The site on Blr8002, a Bradyrhizobium protein, posed a problem of mixed chemistry. Aromatic and aliphatic side chains lay among acidic and basic ones, so an antibody Fv had to cover nonpolar surface while accommodating charges of both signs. All complexes described here were computer models, and every binding outcome was a prediction rather than a measurement.

Target sequence: MELWMRALIIDPFKKEIREFEIEKSLCAYQAAVGGFIEFAVFIDRRDVLYVADLAKWPERFLVGAQRSYSGCGLVIGTTRDGDAAPAKVSADALRGVVRFP

Starting Fv: VH: QVQLVQSGAEVKKPGESLKISCKGSGYTFTEHWIGWVRQKPGKGLEWVGIIFAGYSKIRYSPSFQGLVTFSADKSSSTAYLQWSSLQASDTAIYYCARTWTKFGPDALGVWGQGTTVTVSS VL: QSVLTQPPSASGTPGQRVTISCSGGSSKTGIDSINWYQQLPATAPKLLIYNYDIRPSGVSDRFSGSKSGTSASLAISGLQSVDEADYFCAALDTNLRRILFGGGTKLTVL

In silico complex, binder last:
Amino acid sequence: MELWMRALIIDPFKKEIREFEIEKSLCAYQAAVGGFIEFAVFIDRRDVLYVADLAKWPERFLVGAQRSYSGCGLVIGTTRDGDAAPAKVSADALRGVVRFP
Amino acid sequence: QVQLVQSGAEVKKPGESLKISCKGSGYTFTEHWIGWVRQKPGKGLEWVGIIFAGYSKIRYSPSFQGLVTFSADKSSSTAYLQWSSLQASDTAIYYCARTWTKFGPDALGVWGQGTTVTVSS
Amino acid sequence: QSVLTQPPSASGTPGQRVTISCSGGSSKTGIDSINWYQQLPATAPKLLIYNYDIRPSGVSDRFSGSKSGTSASLAISGLQSVDEADYFCAALDTNLRRILFGGGTKLTVL
Repeated sequence: MELWMRALIIDPFKKEIREFEIEKSLCAYQAAVGGFIEFAVFIDRRDVLYVADLAKWPERFLVGAQRSYSGCGLVIGTTRDGDAAPAKVSADALRGVVRFP
Repeated sequence: QVQLVQSGAEVKKPGESLKISCKGSGYTFTEHWIGWVRQKPGKGLEWVGIIFAGYSKIRYSPSFQGLVTFSADKSSSTAYLQWSSLQASDTAIYYCARTWTKFGPDALGVWGQGTTVTVSS
Repeated sequence: QSVLTQPPSASGTPGQRVTISCSGGSSKTGIDSINWYQQLPATAPKLLIYNYDIRPSGVSDRFSGSKSGTSASLAISGLQSVDEADYFCAALDTNLRRILFGGGTKLTVL
């Protein structure tokens, strides 16, 4: 319900993208990325990618041509007023813009 | 509704210290960054830096590194901007602003009314 | 200096559509999104548009944003005298974790 929402994890350790439900909490988001959360980039209009701040894992993923991130990424949606919302991107669409080097 | 209320105008002399405040309400203070923006008289906007009270992360603009100090008090939902020794060139309006989305510095969505700081002999 | 270039001024008459450009210059750094702020005389800036074209609730639909390559534009339709203000674009540089402001555009309503 409002406590839980659709999200996606980009996992460079397993080289996969998984859909799951995540609790709307800072603690849950930080557990998903494995560290202190930081905004990385918008995936499309209002889905956002979060990553771990100061992450130094050798396992990485790329978004588009130029953006490389260490460790797991968390994708959630936002409303136009910036509140957390269920992710709207499909897993297949996200796989289309994510690479595992 | 989300609000940021800043402390009142200050008139100071060069060399004096100053700490100005930005109190947030209507949102979870520890889930957003607070940015500081300077505007000198008749000039544009300059990013001073940002602070995240959730885990005490601070980023200063290189132009302000070592010249100002940010802090935040979670219990009062208040961010602070501080100088140890003001200069005449610090004369400006200083705005605080909360980030639009949670947990990340994307856009400065809600702005305080500004604090006018005048530094003169 | 700012890596975002805006015209220093723009003008229009009531009812017209005006656009204000914001270009990233030749910078190839990690500029990810462009936001737009309105600053009415003697007031704090206000967020009009973020991430190129998203309008927060409470912002008039006369304001719209667009992206073209590395450039962004703010459009104001149905121009009104109350739109006379300074308009700033800003970018988030996600590599350097910095917010970069353009120099601003003073809009005059004739």

Residues were numbered sequentially along each chain, without an antibody numbering scheme. Each candidate was compared with the parent, the best design up to that point.

## Candidate 1: heavy-chain 101

The substitution p.Thr101Ile altered heavy-chain CDR-H3, where threonine only grazed target Gly82. Predicted affinity increased, and this candidate became the parent. Isoleucine packed against target Phe42 and Thr78, although light-chain Arg97 lost its packing on target Glu38. A larger, fully nonpolar side chain probably reached surface that threonine had left uncovered.

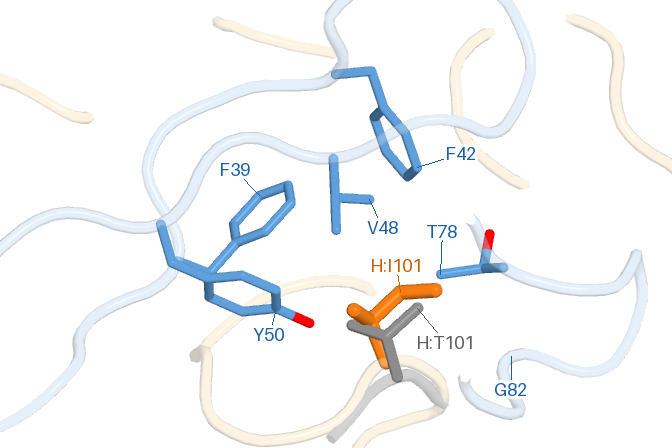
Heavy-chain p.Thr101Ile near target Phe42, Thr78 and Gly82, with the old side chain gray, the new one orange and target residues blue. The close-ups each come from a single predicted structure, whose polar contacts are dashed; only those that persist from model to model count as bonds in the text.

## Candidate 2: light-chain 51 and 53

Light-chain p.Asn51Gly and p.Asp53Gly were combined in CDR-L2. Asn51 had rested on target Phe42, and Asp53 had formed a salt bridge with target Arg45. The pair decreased predicted affinity and was dropped. Gly51 hardly reached Phe42, while Gly53 offered Arg45 only a backbone hydrogen bond. Lost packing, lost charge pairing or a more flexible loop could each have contributed.

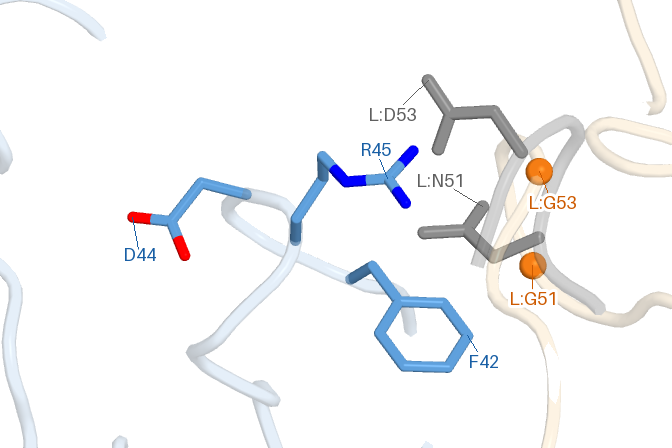
Light-chain p.Asn51Gly and p.Asp53Gly beside target Phe42, Asp44 and Arg45.

## Candidate 3: light-chain 50

The light-chain framework received p.Tyr50Arg. The tyrosine had lain against target Phe42 and Arg80 and hydrogen-bonded to the Arg80 backbone. Predicted affinity decreased, so the parent was kept. Arginine merely brushed these residues, and new packing elsewhere did not compensate. The flat ring probably fitted here better than a flexible cation placed near another arginine.

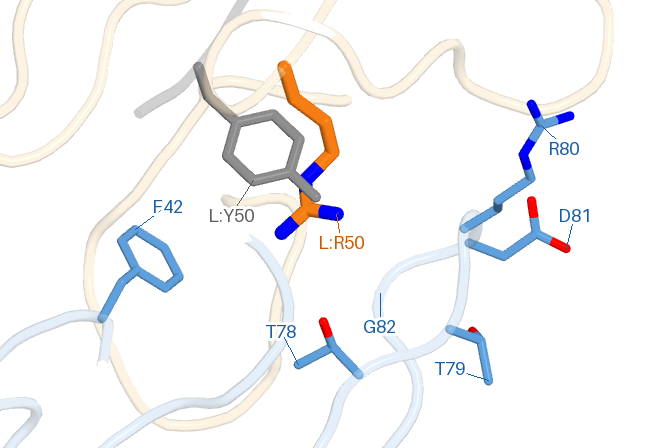
Light-chain p.Tyr50Arg with target Phe42, Thr78, Thr79 and Arg80.

## Candidate 4: heavy-chain 103 and light-chain 51

Heavy-chain p.Phe103Gln was paired with light-chain p.Asn51Asp. Phe103, in CDR-H3, had nestled among target Leu26, Tyr29, Ile37 and Tyr50, with a backbone hydrogen bond to target Phe39, while Asn51 had packed on target Phe42. A large decrease in predicted affinity followed, and neither substitution was retained.

Gln103 kept only Leu26 and Ile37. Asp51 still touched Phe42, but neighboring light-chain Asp53 lost its salt bridge to target Arg45. Stripping a ring from a hydrophobic cluster was a plausible cost, though the two substitutions could not be separated.

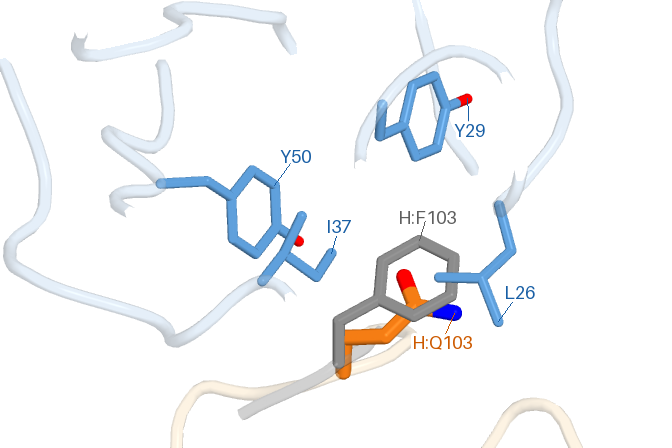
Heavy-chain p.Phe103Gln among target Leu26, Tyr29, Ile37 and Tyr50.

## Candidate 5: heavy-chain 57

In CDR-H2, heavy-chain p.Lys57Leu replaced a lysine that formed a salt bridge with target Asp53. Predicted affinity decreased, and the lysine stayed. Leucine made little contact with the aspartate, and heavy-chain Tyr55 traded its hydrogen bond to the target Ile37 backbone for contacts with target Leu26 and Gln30. The missing charge pair was the likeliest cause.

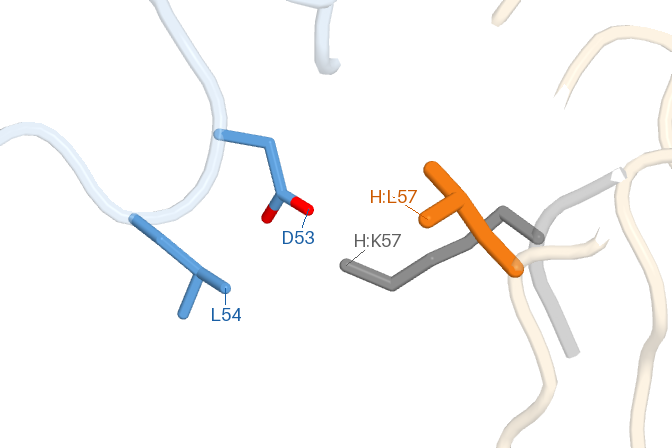
Heavy-chain p.Lys57Leu opposite target Asp53 and Leu54.

## Candidate 6: heavy-chain 55

Heavy-chain p.Tyr55Asp changed a CDR-H2 residue that leaned on target Phe36 and hydrogen-bonded to the backbone of target Ile37. Predicted affinity was essentially unchanged, and the parent stood. Aspartate lost the hydrogen bond and scarcely met Phe36, suggesting that these contacts contributed less than their appearance implied.

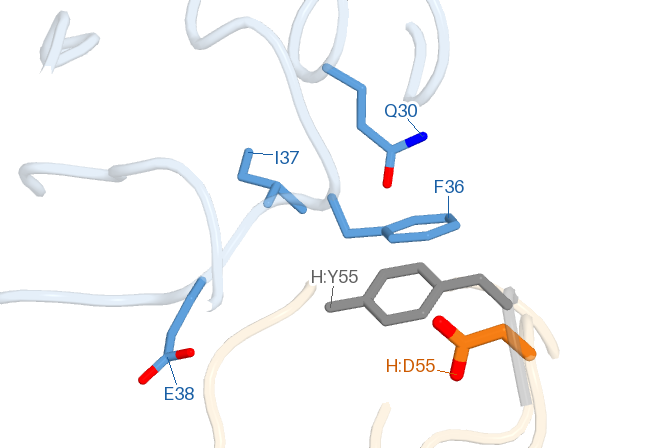
Heavy-chain p.Tyr55Asp near target Phe36 and Ile37.

## Candidate 7: heavy-chain 101 and light-chain 97

This candidate carried heavy-chain p.Ile101Leu and light-chain p.Arg97Lys. Ile101 had packed on target Phe42 and Thr78, and Arg97, in CDR-L3, had paired with target Asp53 in this parent's model. Together they left predicted affinity about level and were not adopted. Leucine kept the isoleucine's contacts and added target Phe39 and Gly82, while lysine formed a salt bridge with target Glu38. Each substitution preserved its chemical class, which probably explained the tolerance.

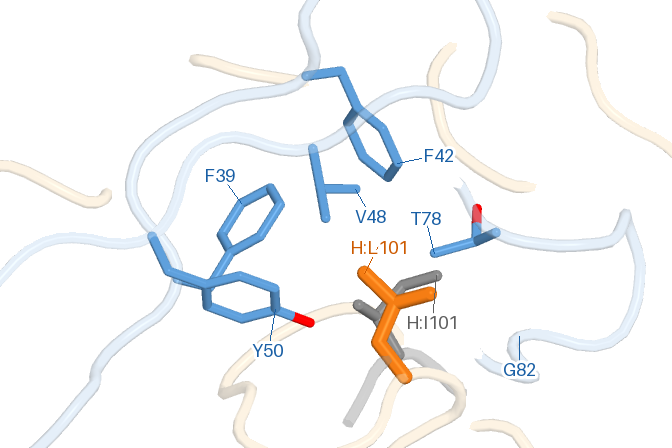
Heavy-chain p.Ile101Leu beside target Phe39, Phe42, Thr78 and Gly82.

## Candidate 8: heavy-chain 55

Heavy-chain p.Tyr55Asn replaced the tyrosine that contacted target Phe36 and the target Ile37 backbone. No appreciable change in predicted affinity resulted, and tyrosine was retained. Asparagine packed on Phe36 without the hydrogen bond. Taken with the aspartate variant, this suggested that neither the ring nor that bond was essential.

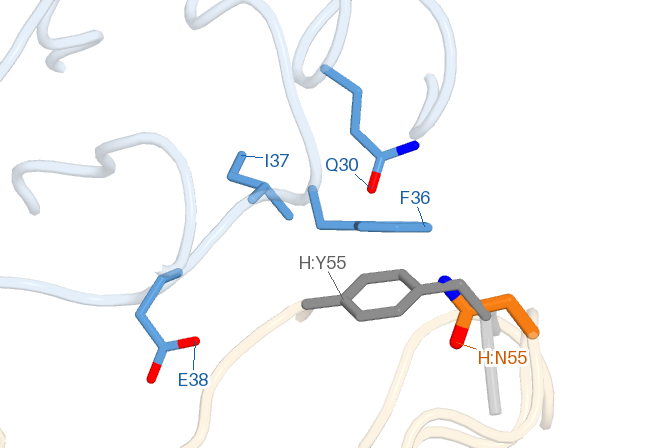
Heavy-chain p.Tyr55Asn near target Phe36 and Ile37.

## Candidate 9: heavy-chain 103

Heavy-chain p.Phe103Tyr added a hydroxyl to the ring surrounded by target Leu26, Tyr29, Ile37 and Tyr50. Predicted affinity increased, making this the new parent. Tyrosine kept the same packing partners and the backbone hydrogen bond with target Phe39. The cluster appeared to suit an aromatic ring, but the contacts did not explain tyrosine's advantage.

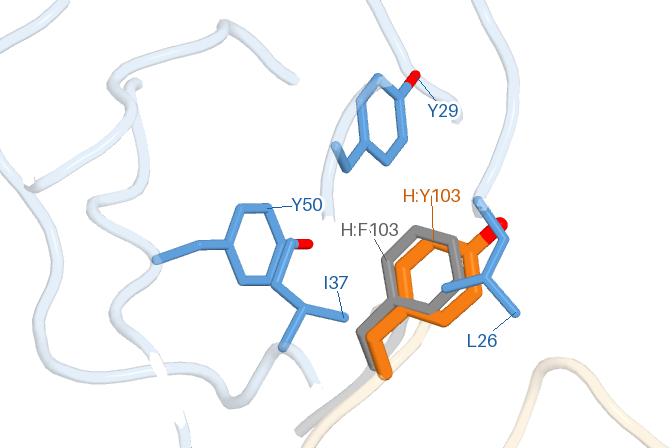
Heavy-chain p.Phe103Tyr among target Leu26, Tyr29, Ile37 and Tyr50.

## Candidate 10: heavy-chain 100

The CDR-H3 substitution p.Trp100Met removed a heavy-chain tryptophan that packed on target Asp81 and hydrogen-bonded to the target Arg80 backbone. Predicted affinity held roughly steady, so the parent remained. Methionine preserved the packing but not the bond, and salt bridges rearranged around CDR-H2. A sizeable side chain against this target loop may have been sufficient.

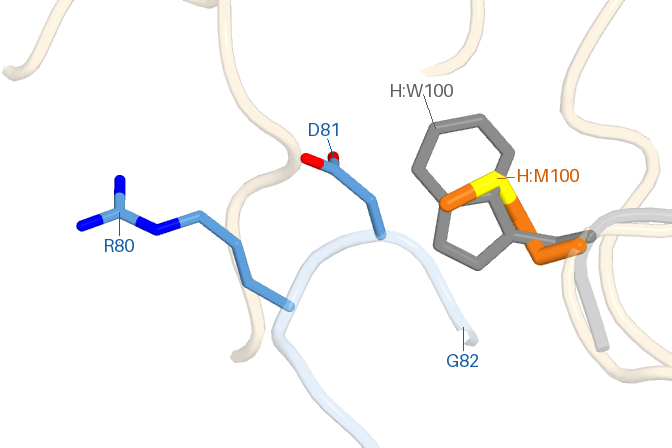
Heavy-chain p.Trp100Met against target Arg80, Asp81 and Gly82.

## Candidate 11: light-chain 57 and 97

Light-chain p.Ser57Asp was combined with light-chain p.Arg97Lys. Ser57, in CDR-L2, had hydrogen-bonded to target Arg80 and Asp81, and Arg97 had packed and formed a salt bridge with target Glu38. The combination decreased predicted affinity and was set aside.

Asp57 kept a backbone hydrogen bond to Asp81 but brought its own negative charge close to that carboxylate. Lys97 maintained the salt bridge. Since this lysine had been tolerated in candidate 7, repulsion at position 57 was the stronger suspect, although neither substitution was tested alone.

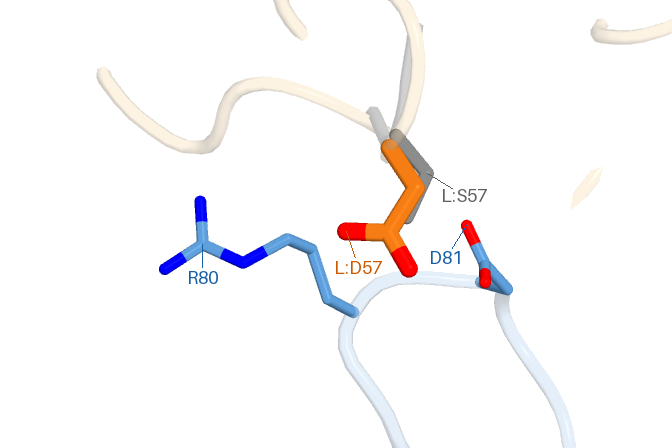
Light-chain p.Ser57Asp beside target Arg80 and Asp81.

## Candidate 12: heavy-chain 57

Heavy-chain p.Lys57Ser replaced the salt-bridge partner of target Asp53. The result was a decrease in predicted affinity, and lysine was kept. Serine hardly reached the aspartate. With both a nonpolar and a small polar replacement falling short, the position seemed to need a long, positively charged side chain.

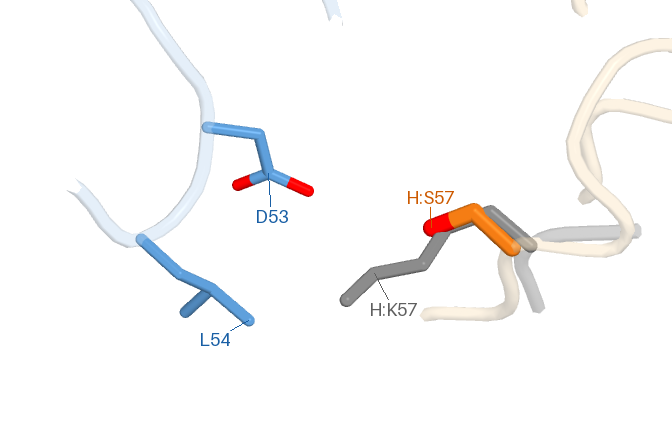
Heavy-chain p.Lys57Ser opposite target Asp53 and Leu54.

## Candidate 13: heavy-chain 104 and light-chain 57

Heavy-chain p.Gly104Phe accompanied light-chain p.Ser57Ala. Gly104, in CDR-H3, had only skimmed target Phe39, whereas Ser57 had hydrogen-bonded to target Arg80 and Asp81. Predicted affinity decreased, and both were discarded.

Phe104 packed on target Phe39 and Phe42, but light-chain Tyr50 lost its own contact with Phe42, and heavy-chain Tyr103 lost its backbone bond to Phe39. Ala57 made none of serine's hydrogen bonds. Crowding by the new ring, removal of the hydroxyl, or both could have been responsible.

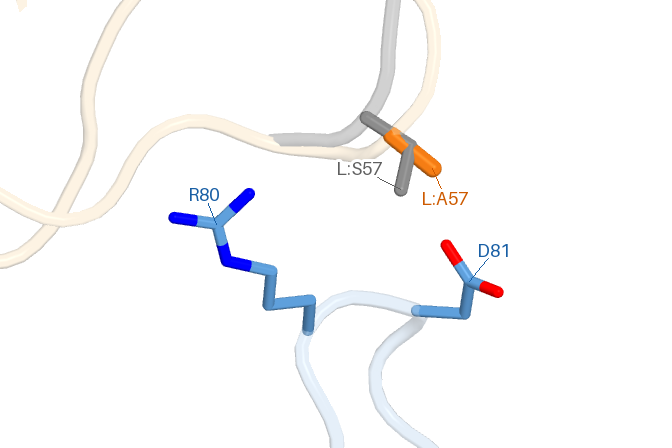
Light-chain p.Ser57Ala beside target Arg80 and Asp81.

## Candidate 14: light-chain 51

Light-chain p.Asn51Lys changed the asparagine that packed on target Phe42 and hydrogen-bonded to the target Arg45 backbone. Predicted affinity decreased sharply, and the parent was unchanged. Lysine kept both interactions and also packed on Arg45, but heavy-chain Ile101 lost Phe42 and light-chain Ile54 lost target Arg46. A long cation beside two target arginines probably introduced repulsion and disturbed its neighbors.

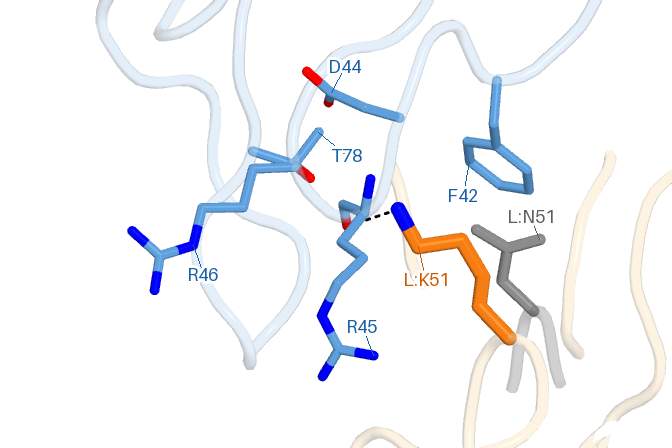
Light-chain p.Asn51Lys near target Phe42, Arg45 and Arg46.

## Candidate 15: light-chain 97

Light-chain p.Arg97Thr replaced the arginine that lay against target Glu38 and formed a salt bridge with it. This decreased predicted affinity, so arginine stayed. Threonine made no lasting contact with the target, and a new salt bridge from heavy-chain Lys57 to Glu38 did not make up the difference. Reach and positive charge, which lysine had also supplied at position 97, probably mattered here.

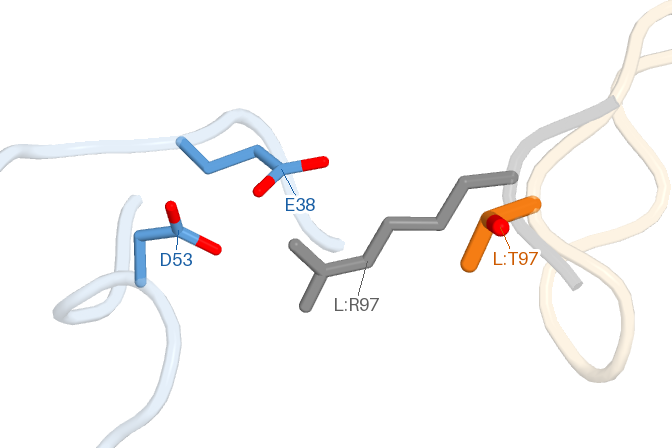
Light-chain p.Arg97Thr facing target Glu38 and Asp53.

## Candidate 16: heavy-chain 104 and 105

Heavy-chain p.Gly104Ser and p.Pro105Asp altered adjacent CDR-H3 residues. Gly104 had made marginal contact with target Phe39, and Pro105 had packed on target Glu38. Predicted affinity increased, and both were carried forward.

Ser104 packed on Phe39, Asp105 only brushed it, and heavy-chain Tyr103 lost its backbone bond to that residue. These contacts did not clearly account for the gain. Replacing glycine and proline may have let the loop settle differently, but neither substitution could be credited alone.

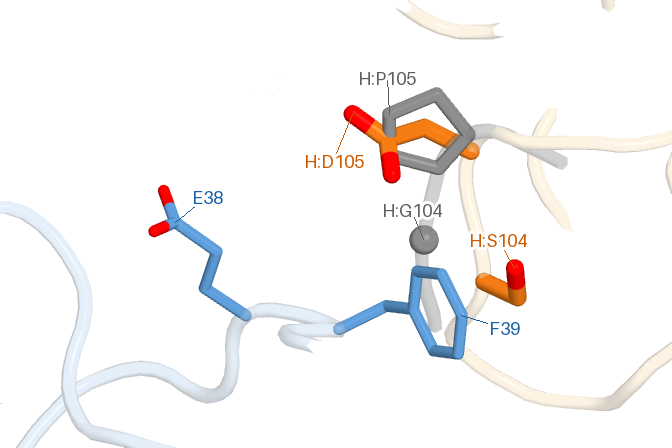
Heavy-chain p.Gly104Ser and p.Pro105Asp beside target Glu38 and Phe39.

## The final design

Candidate 16 was the best overall, with a confidently modeled interface and a large increase in predicted affinity over the start. It carried heavy-chain p.Thr101Ile, p.Phe103Tyr, p.Gly104Ser and p.Pro105Asp, all in CDR-H3.

Final Fv: VH: QVQLVQSGAEVKKPGESLKISCKGSGYTFTEHWIGWVRQKPGKGLEWVGIIFAGYSKIRYSPSFQGLVTFSADKSSSTAYLQWSSLQASDTAIYYCARTWIKYSDDALGVWGQGTTVTVSS VL: QSVLTQPPSASGTPGQRVTISCSGGSSKTGIDSINWYQQLPATAPKLLIYNYDIRPSGVSDRFSGSKSGTSASLAISGLQSVDEADYFCAALDTNLRRILFGGGTKLTVL

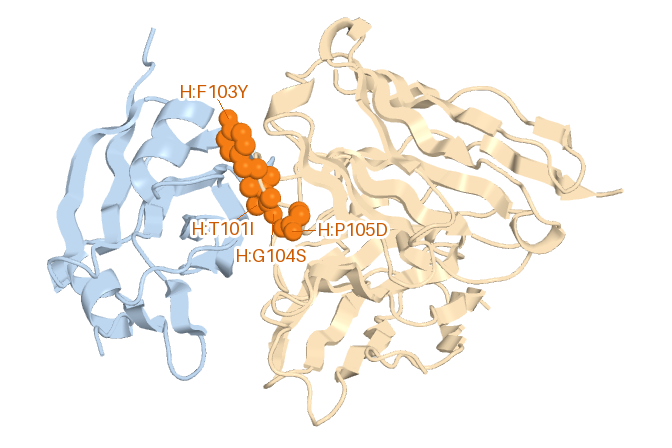
The final complex, with the target pale blue, the binder pale orange and side chains that differed from the start as orange spheres.

## What the predictions favored

On the nonpolar surface, the predictions favored an aromatic ring at heavy-chain 103, preferably tyrosine, among target Leu26, Tyr29, Ile37 and Tyr50. Target Phe42 was best served by a branched hydrophobic residue at heavy-chain 101, tyrosine at light-chain 50 and the compact, neutral asparagine at light-chain 51. Near target Phe39, heavy-chain Ser104 and Asp105 were favored as a pair.

Among the polar contacts, the models favored long cations at heavy-chain 57 and light-chain 97, facing target Asp53 and Glu38. Keeping light-chain Asp53 opposite target Arg45 and light-chain Ser57 beside target Asp81 was also supported, though only by paired substitutions. Heavy-chain 55 and 100 tolerated the replacements tried.

The predictions argued against removing the salt bridges to the acidic patch and against cations at light-chain 50 or 51, near the target's arginines. Less certainly, they disfavored an acid next to target Asp81 and a bulky ring at heavy-chain 104.